A nanobody against an Alistipes immunoglobulin domain-containing protein

Our target is an immunoglobulin domain-containing protein from Alistipes sp., or possibly one domain of it: MKKFYAFVLAIGFLTIGALEANGSATVGSPSPPEFVRKPTNLTVKEGQKAVWTFEISGNPVPSVSVLKNGDPIDISDRFELLYKYPLVTFRIIVVYPEDEGDYTFVLTNAAGTASQTVKLTVEKL

Our binder is a nanobody of 119 residues, which starts out as: QVKLQESGGGLVQPGESLTLSCAVSVRGFEDYELGWYRQAPGKQREMVASISTDGSTKYLDSVKGRFTVSRDNTKNTVKLQMNSLKPEDTAIYYCNAFYWSEDETNDYWGQGTQVTVSS

In silico complex, binder last:
């Protein structure tokens, strides 16, 4: 199994994209971002991890950002975005009750924007 | 099937040391990220230390310089050396083994071992 490595930037806003996939991904006709394999809702127990893995497409290679309940993700060491085109993984390394909510993955490139929203339900102890 | 077994917890005095060990019965252990988490009474669980597949480590700020995480891929073990222990380190310590790929995610936790540093 290969470990995906991603560069995570910005306070409260996780964006990773074309900077890591520059080059051959720009060959061919432009296309807007799409979710090829969508993330799904999760139910996890408090104290465990939450992990979404999904597959995307787009030319140029899209950037990826994450919102919680419509707002940029809080700057916290508990949130990680791992992105190696075409696979994206977003995880919460230890889940708290306050992590419950809606998570929106936003894809952006010069040809357009796409998004998907999933729900995290947390089973409290 | 998959089993994580922590050992090495106990009661110690402030300033003393303990070594926690976790035996992890998984195939492909070298592909797992390993970690130690702790939870004190009335507190939320927190990551204490992690060690990735390439040996890179991360630490909770309050334990940096005192705790060292290590892995032995031939024995399928992860260890936490805890030096200069303080009463605030009192908690149940959990071993975690985590693997993910496009096809699967495995998140395994041990039952925990108690560490008590007398006040």

The site spreads over the target's strands and nearby loops. It mixes hydrophobic side chains, such as V51, L82, L87, I93 and V94, with the charges of R37, K49, E80 and R91. The nanobody meets it mainly through CDR3, its third binding loop, and its framework. I number each chain sequentially, without an antibody scheme. All the structures and outcomes here are computed by a prediction model, and real binding may differ.

Let's begin in the binder's CDR1 with E33K, which replaces a glutamate that forms a salt bridge with the target's R91. Carrying E33K, the binder is predicted to be severely impaired relative to the starting design. The model cannot place it reliably on the target. A likely reason is that an attractive pair of charges has become two positive ones.

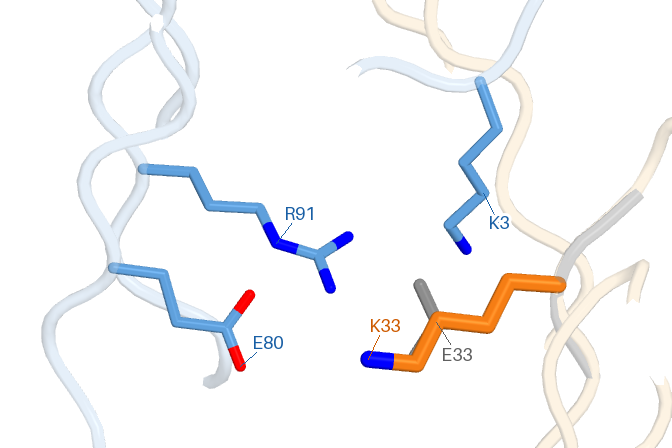
E33K is laid onto the earlier design's pose, with the old side chain in gray, the new one in orange, and target residues K3, E80 and R91 in blue. These views use one predicted model apiece and draw its polar contacts as dashes; some don't hold up in repeat predictions, and the text doesn't count them.

At the base of CDR3, N96M changes an asparagine that only grazes the target's K49. For this variant, the computed interface is far worse than the starting one, and no dependable binding arrangement emerges. So light a contact hardly explains that, though the site may be poorly suited to a longer, nonpolar side chain.

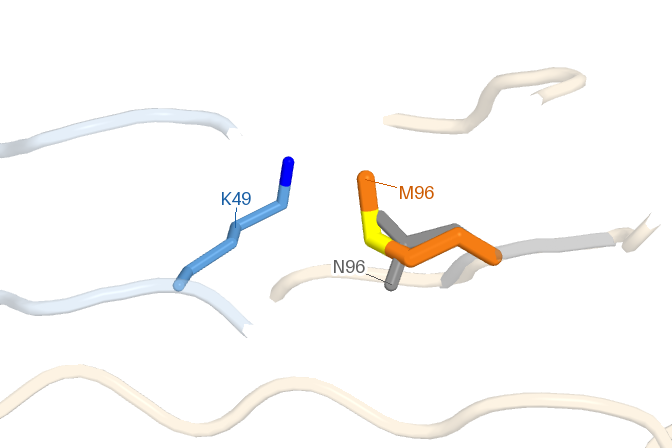
N96M is overlaid on the earlier pose beside target K49.

Further along CDR3 we have T105I, where the threonine rests against the target's V51. With T105I in place, the binder is predicted to roughly match the starting design. Isoleucine also rests on V51, and the binder's E102 gains a salt bridge to target R37. Either branched side chain seems able to do this job, and we keep threonine.

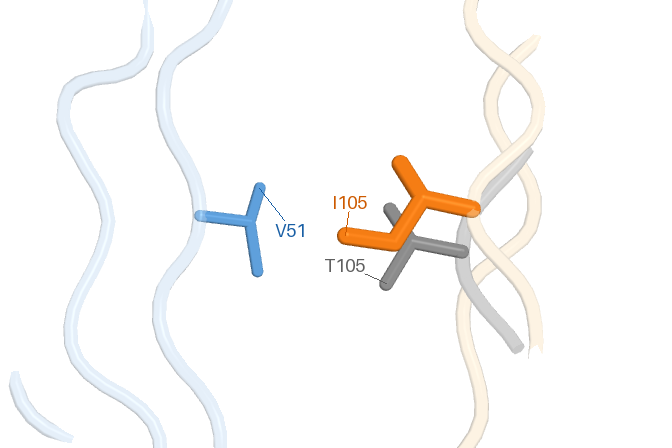
T105I is shown with target V51.

Now take D107H. The binder's aspartate lies against the target's K49 and makes a hydrogen bond to its backbone. The way I read the prediction, D107H is a large loss for binding against the starting design. It yields no trustworthy complex, perhaps because a bulky, mostly neutral ring cannot reproduce the fit of a small acid beside a lysine.

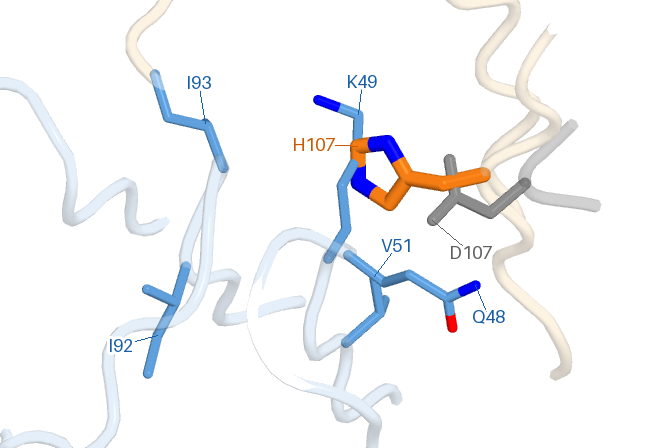
D107H is overlaid on the earlier pose among target Q48, K49, V51, I92 and I93.

F98M replaces a CDR3 phenylalanine that presses on the target's K49, V51 and R91. Carrying F98M, the binder improves on the starting design in predicted binding, and becomes the best design so far. Methionine keeps the K49 and V51 contacts, while the binder's W100 now reaches target V51 and R91. Binder E102 also leaves target L87 and comes near the like-charged target E55. My inference is that removing the rigid ring lets the tryptophan settle more fully.

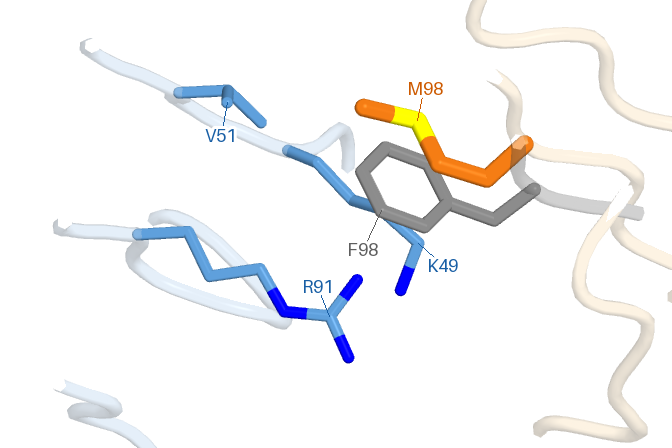
F98M is shown with target K49, V51 and R91.

With M98 carried forward, N96T again alters the binder asparagine that brushes target K49. For the N96T variant, the interface is expected to bind far worse than that of the best design so far. The model finds no convincing placement. Threonine is small, so bulk alone cannot explain both results here. Asparagine may support the shape of the loop, but its contacts don't tell us.

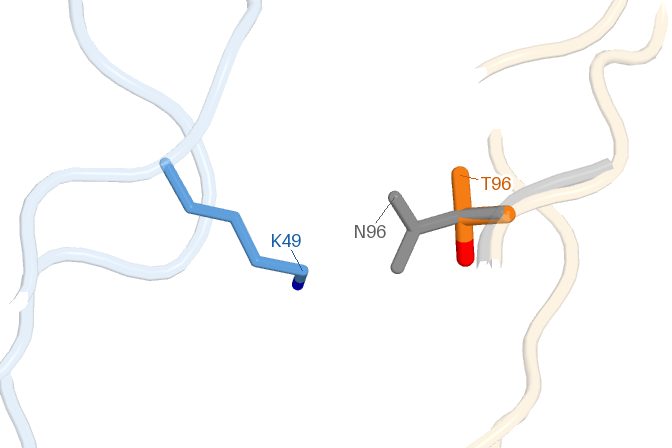
N96T is overlaid on the earlier pose beside target K49.

W100L changes the binder tryptophan that covers target V51, L82, T89 and R91 and hydrogen-bonds to T89. With W100L in place, the binder appears in the model to underperform the best design so far. Leucine only skims target V51, T53, T89 and R91. Elsewhere, binder Y37 and N96 gain hydrogen bonds and E102 regains target L87, but D107 loses its bond to the target's K49 backbone. Leucine is probably too small to stand in for the broad indole ring.

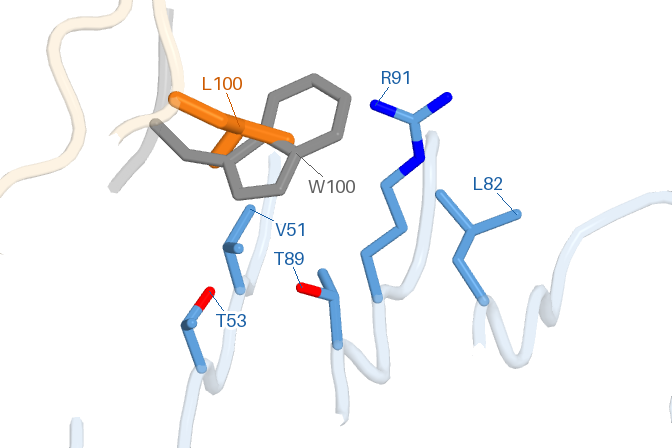
W100L is shown with target V51, T53, L82, T89 and R91.

Consider E102N. This CDR3 glutamate leans on the target's R37 and forms a salt bridge with it, while sitting close to the target's negative E55. As I see it, E102N is a large predicted loss against the best design so far. The asparagine touches target L87 and bonds to R37 through its own backbone, and binder Y37 and N96 add contacts with target K49. Relief from E55 apparently does not repay the lost packing and charge pairing with R37.

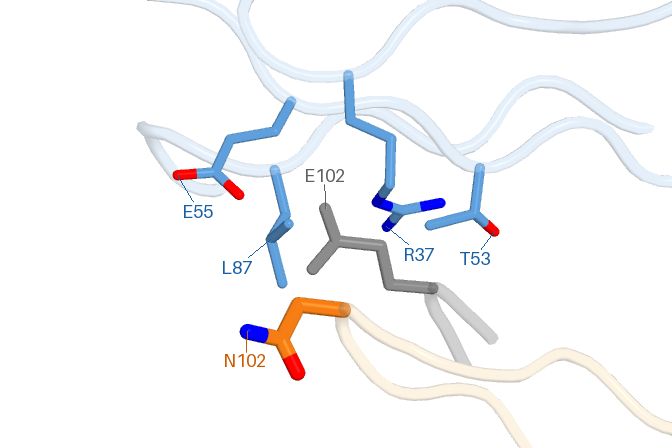
E102N is shown with target R37, T53, E55 and L87.

Next door, S101I replaces a binder serine in only faint contact with target T53. Carrying S101I, the binder is computed to be greatly impaired compared with the best design so far, and its position on the target becomes uncertain. The contacts offer little explanation. Possibly the loop needs a small or polar residue here to hold its shape.

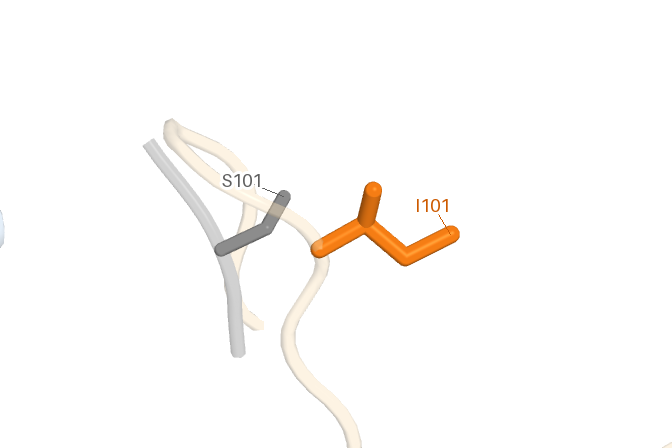
S101I is overlaid on the earlier pose, with no target residue near enough to draw.

E102G removes the binder side chain that lies on target R37 and pairs with its charge. For this variant, the modelled interface binds far worse than that of the best design so far. Glycine offers R37 only a backbone hydrogen bond. Binder W100 also loses its packing on target V51 and its bond to T89, and binder D107 loses its bond to target K49. That suggests a more flexible loop, with effects that spread beyond the changed position.

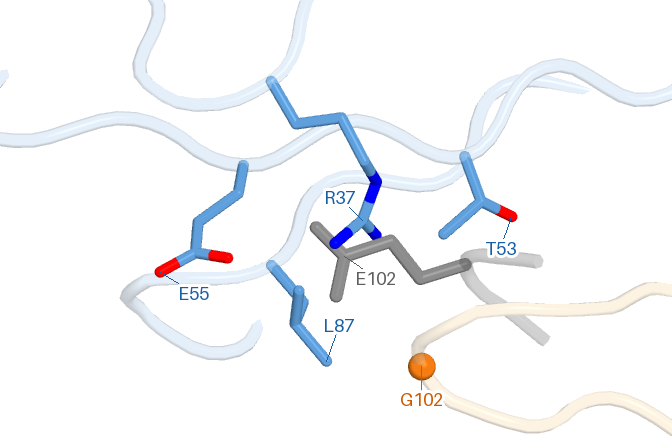
E102G is shown with target R37, T53, E55 and L87.

E102H puts a ring in place of the same glutamate, the partner of target R37. With E102H in place, the binder is expected to about equal the best design so far, so glutamate stays. Histidine lies against target R37 and L87, and its backbone bonds to R37. The salt bridge therefore seems dispensable, provided the replacement still packs against the arginine.

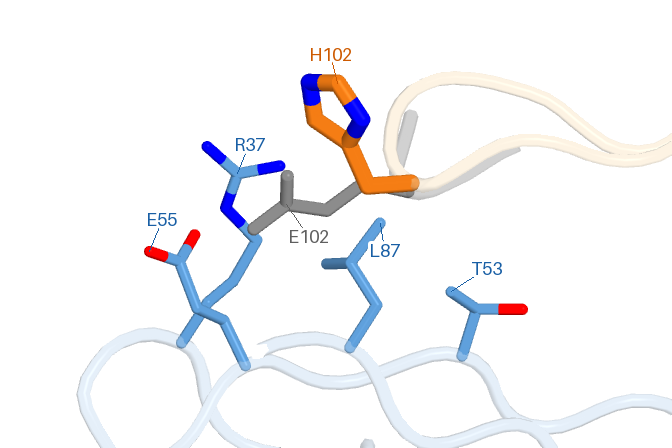
E102H is shown with target R37, T53, E55 and L87.

D107Q puts a longer, neutral amide where the binder's aspartate bonds to the backbone of target K49. To my eye, the prediction makes D107Q a heavy loss relative to the best design so far. No reliable docking comes out of it. Length and charge change together, so either could be responsible.

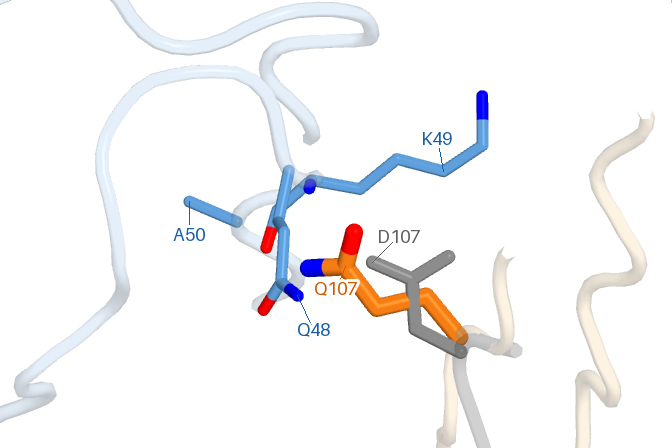
D107Q is overlaid on the earlier pose with target Q48, K49 and A50.

E102P brings proline to the binder position where glutamate pairs with target R37 and sits near E55. Carrying E102P, the binder has better predicted binding than the best design so far, and we keep it alongside M98. Proline nestles against target R37, T53 and L87, with a backbone hydrogen bond to R37. It plausibly helps by widening the packing, removing the repulsion from E55 and stiffening the loop, though we can't separate those effects.

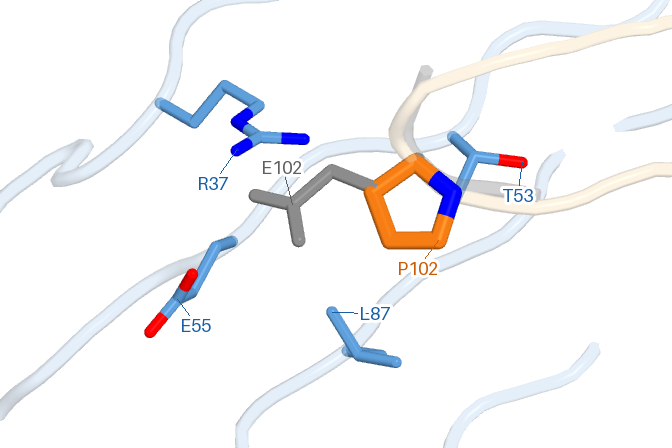
E102P is shown with target R37, T53, E55 and L87.

On that background, D107N keeps the size of the binder aspartate that holds target K49, but removes its charge. For the D107N variant, the interface is predicted to bind far worse than that of the best design so far. The model cannot settle on a complex. Since the two side chains have nearly the same shape, I infer that the carboxylate itself matters.

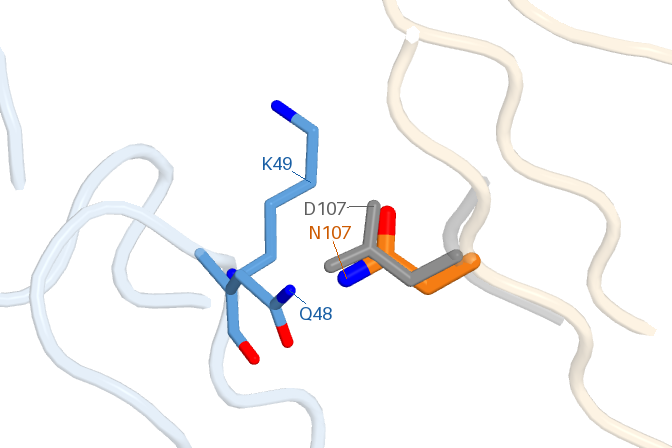
D107N is overlaid on the earlier pose with target Q48 and K49.

W100L now comes up with P102 present. The binder's tryptophan still spans target V51, L82, T89 and R91, with its hydrogen bond to T89. With W100L in place, the binder is computed to fall far short of the best design so far. Leucine makes only glancing contact with V51, T89 and R91. Binder Y37 trades its bond to target K49 for one to the I93 backbone, and binder N96 bonds to K49. These shifts seem unable to make up for the missing ring.

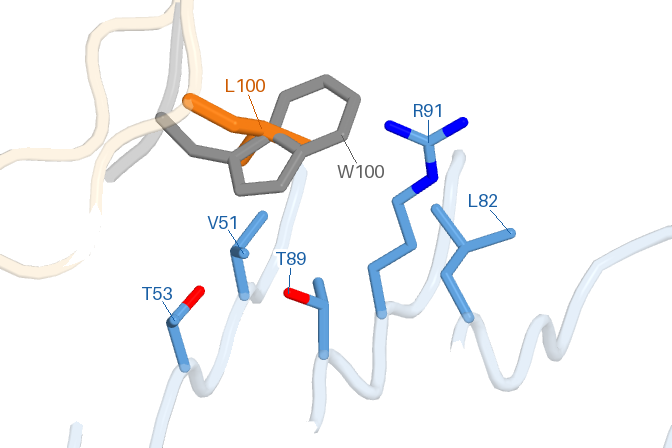
W100L is shown with target V51, T53, L82, T89 and R91.

M98L exchanges the binder methionine lying on target K49 and V51 for a branched side chain. The way I see it, M98L is a predicted gain over the best design so far, and it is carried forward. Leucine touches the same residues, so the contacts alone don't explain the gain. It may fit more snugly, or give up less flexibility on binding.

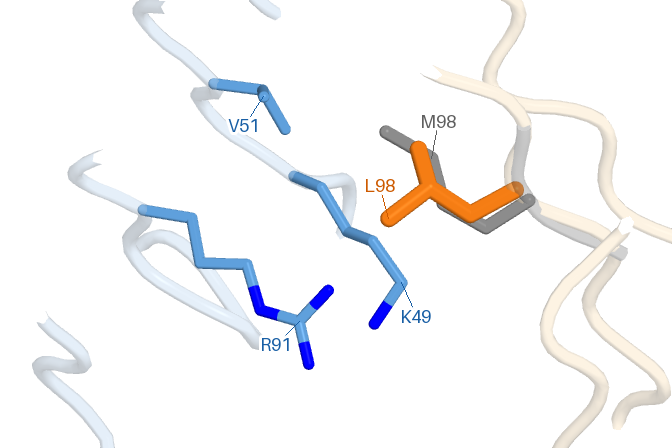
M98L is shown with target K49, V51 and R91.

T105G takes away the binder side chain that rests on target V51. Carrying T105G, the binder is expected to be much weaker than the best design so far, and it has no well-defined placement. Isoleucine was tolerated here, so the position probably needs a side chain to cover V51, to restrain the loop, or both.

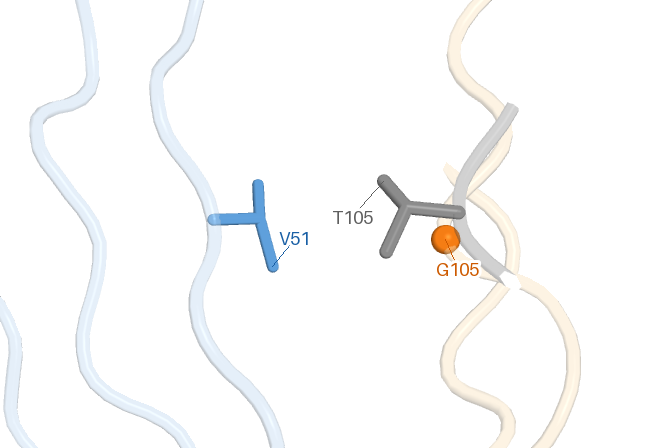
T105G is overlaid on the earlier pose beside target V51.

D107E keeps the charge of the binder aspartate bonded to the target's K49 backbone, and lengthens it by one carbon. For this variant, the computed interface is far worse than that of the best design so far, with no credible bound arrangement. Taken with histidine, glutamine and asparagine, this suggests that the position needs both the negative charge and the short reach of aspartate.

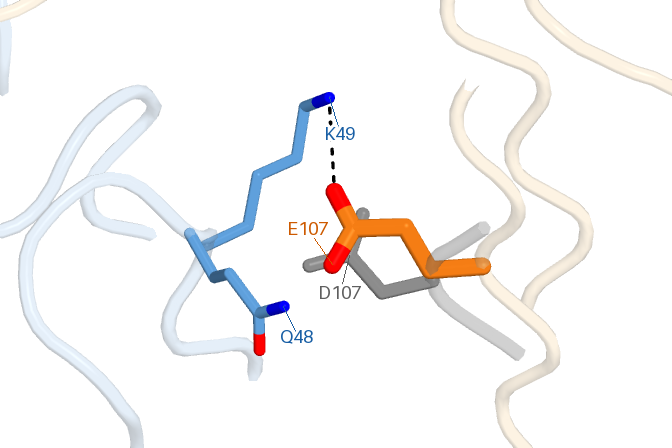
D107E is overlaid on the earlier pose with target Q48 and K49.

The best design overall carries F98L, reached by way of methionine, and E102P. The model places it on the target with confidence and predicts far better binding than for the starting design. Its sequence is: QVKLQESGGGLVQPGESLTLSCAVSVRGFEDYELGWYRQAPGKQREMVASISTDGSTKYLDSVKGRFTVSRDNTKNTVKLQMNSLKPEDTAIYYCNALYWSPDETNDYWGQGTQVTVSS

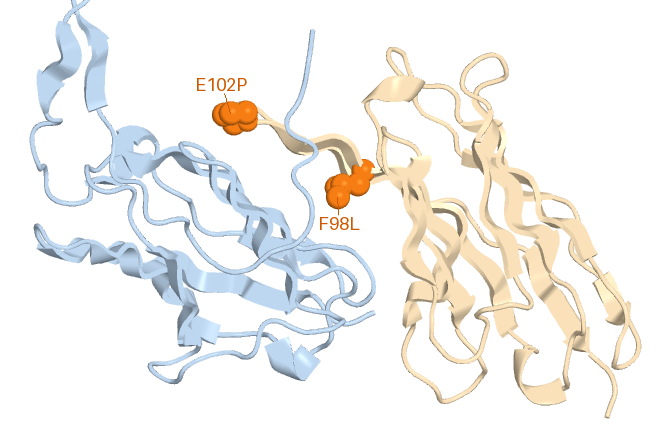
The whole final complex shows the target in pale blue and the binder in pale orange, with the changed side chains L98 and P102 as orange spheres.

So what does this target want from a binder? The predictions favor a CDR3 that lays nonpolar surface across its strands. At binder position 98, leucine on target K49 and V51 does better than methionine, which does better than phenylalanine. Position 100 favors the broad ring of tryptophan, with its hydrogen bond to target T89. Position 102 favors proline, which in the final complex lies on target T53 and L87 while binder D103 forms the salt bridge to R37. At 105, either threonine or isoleucine can cover target V51.

Around that core, the predictions favor keeping the binder's D107 at target K49, E33 opposite target R91, and N96 and S101 despite their faint contacts. The binder's framework residues Y37, Q44, R45, M47 and W109 also line the interface, and its K58 pairs with target E80, although no variant tests them. The changes to avoid, on these predictions, are a positive charge at 33, leucine at 100, asparagine at 102, glycine at 102 or 105, and even the closest substitutes for aspartate at 107.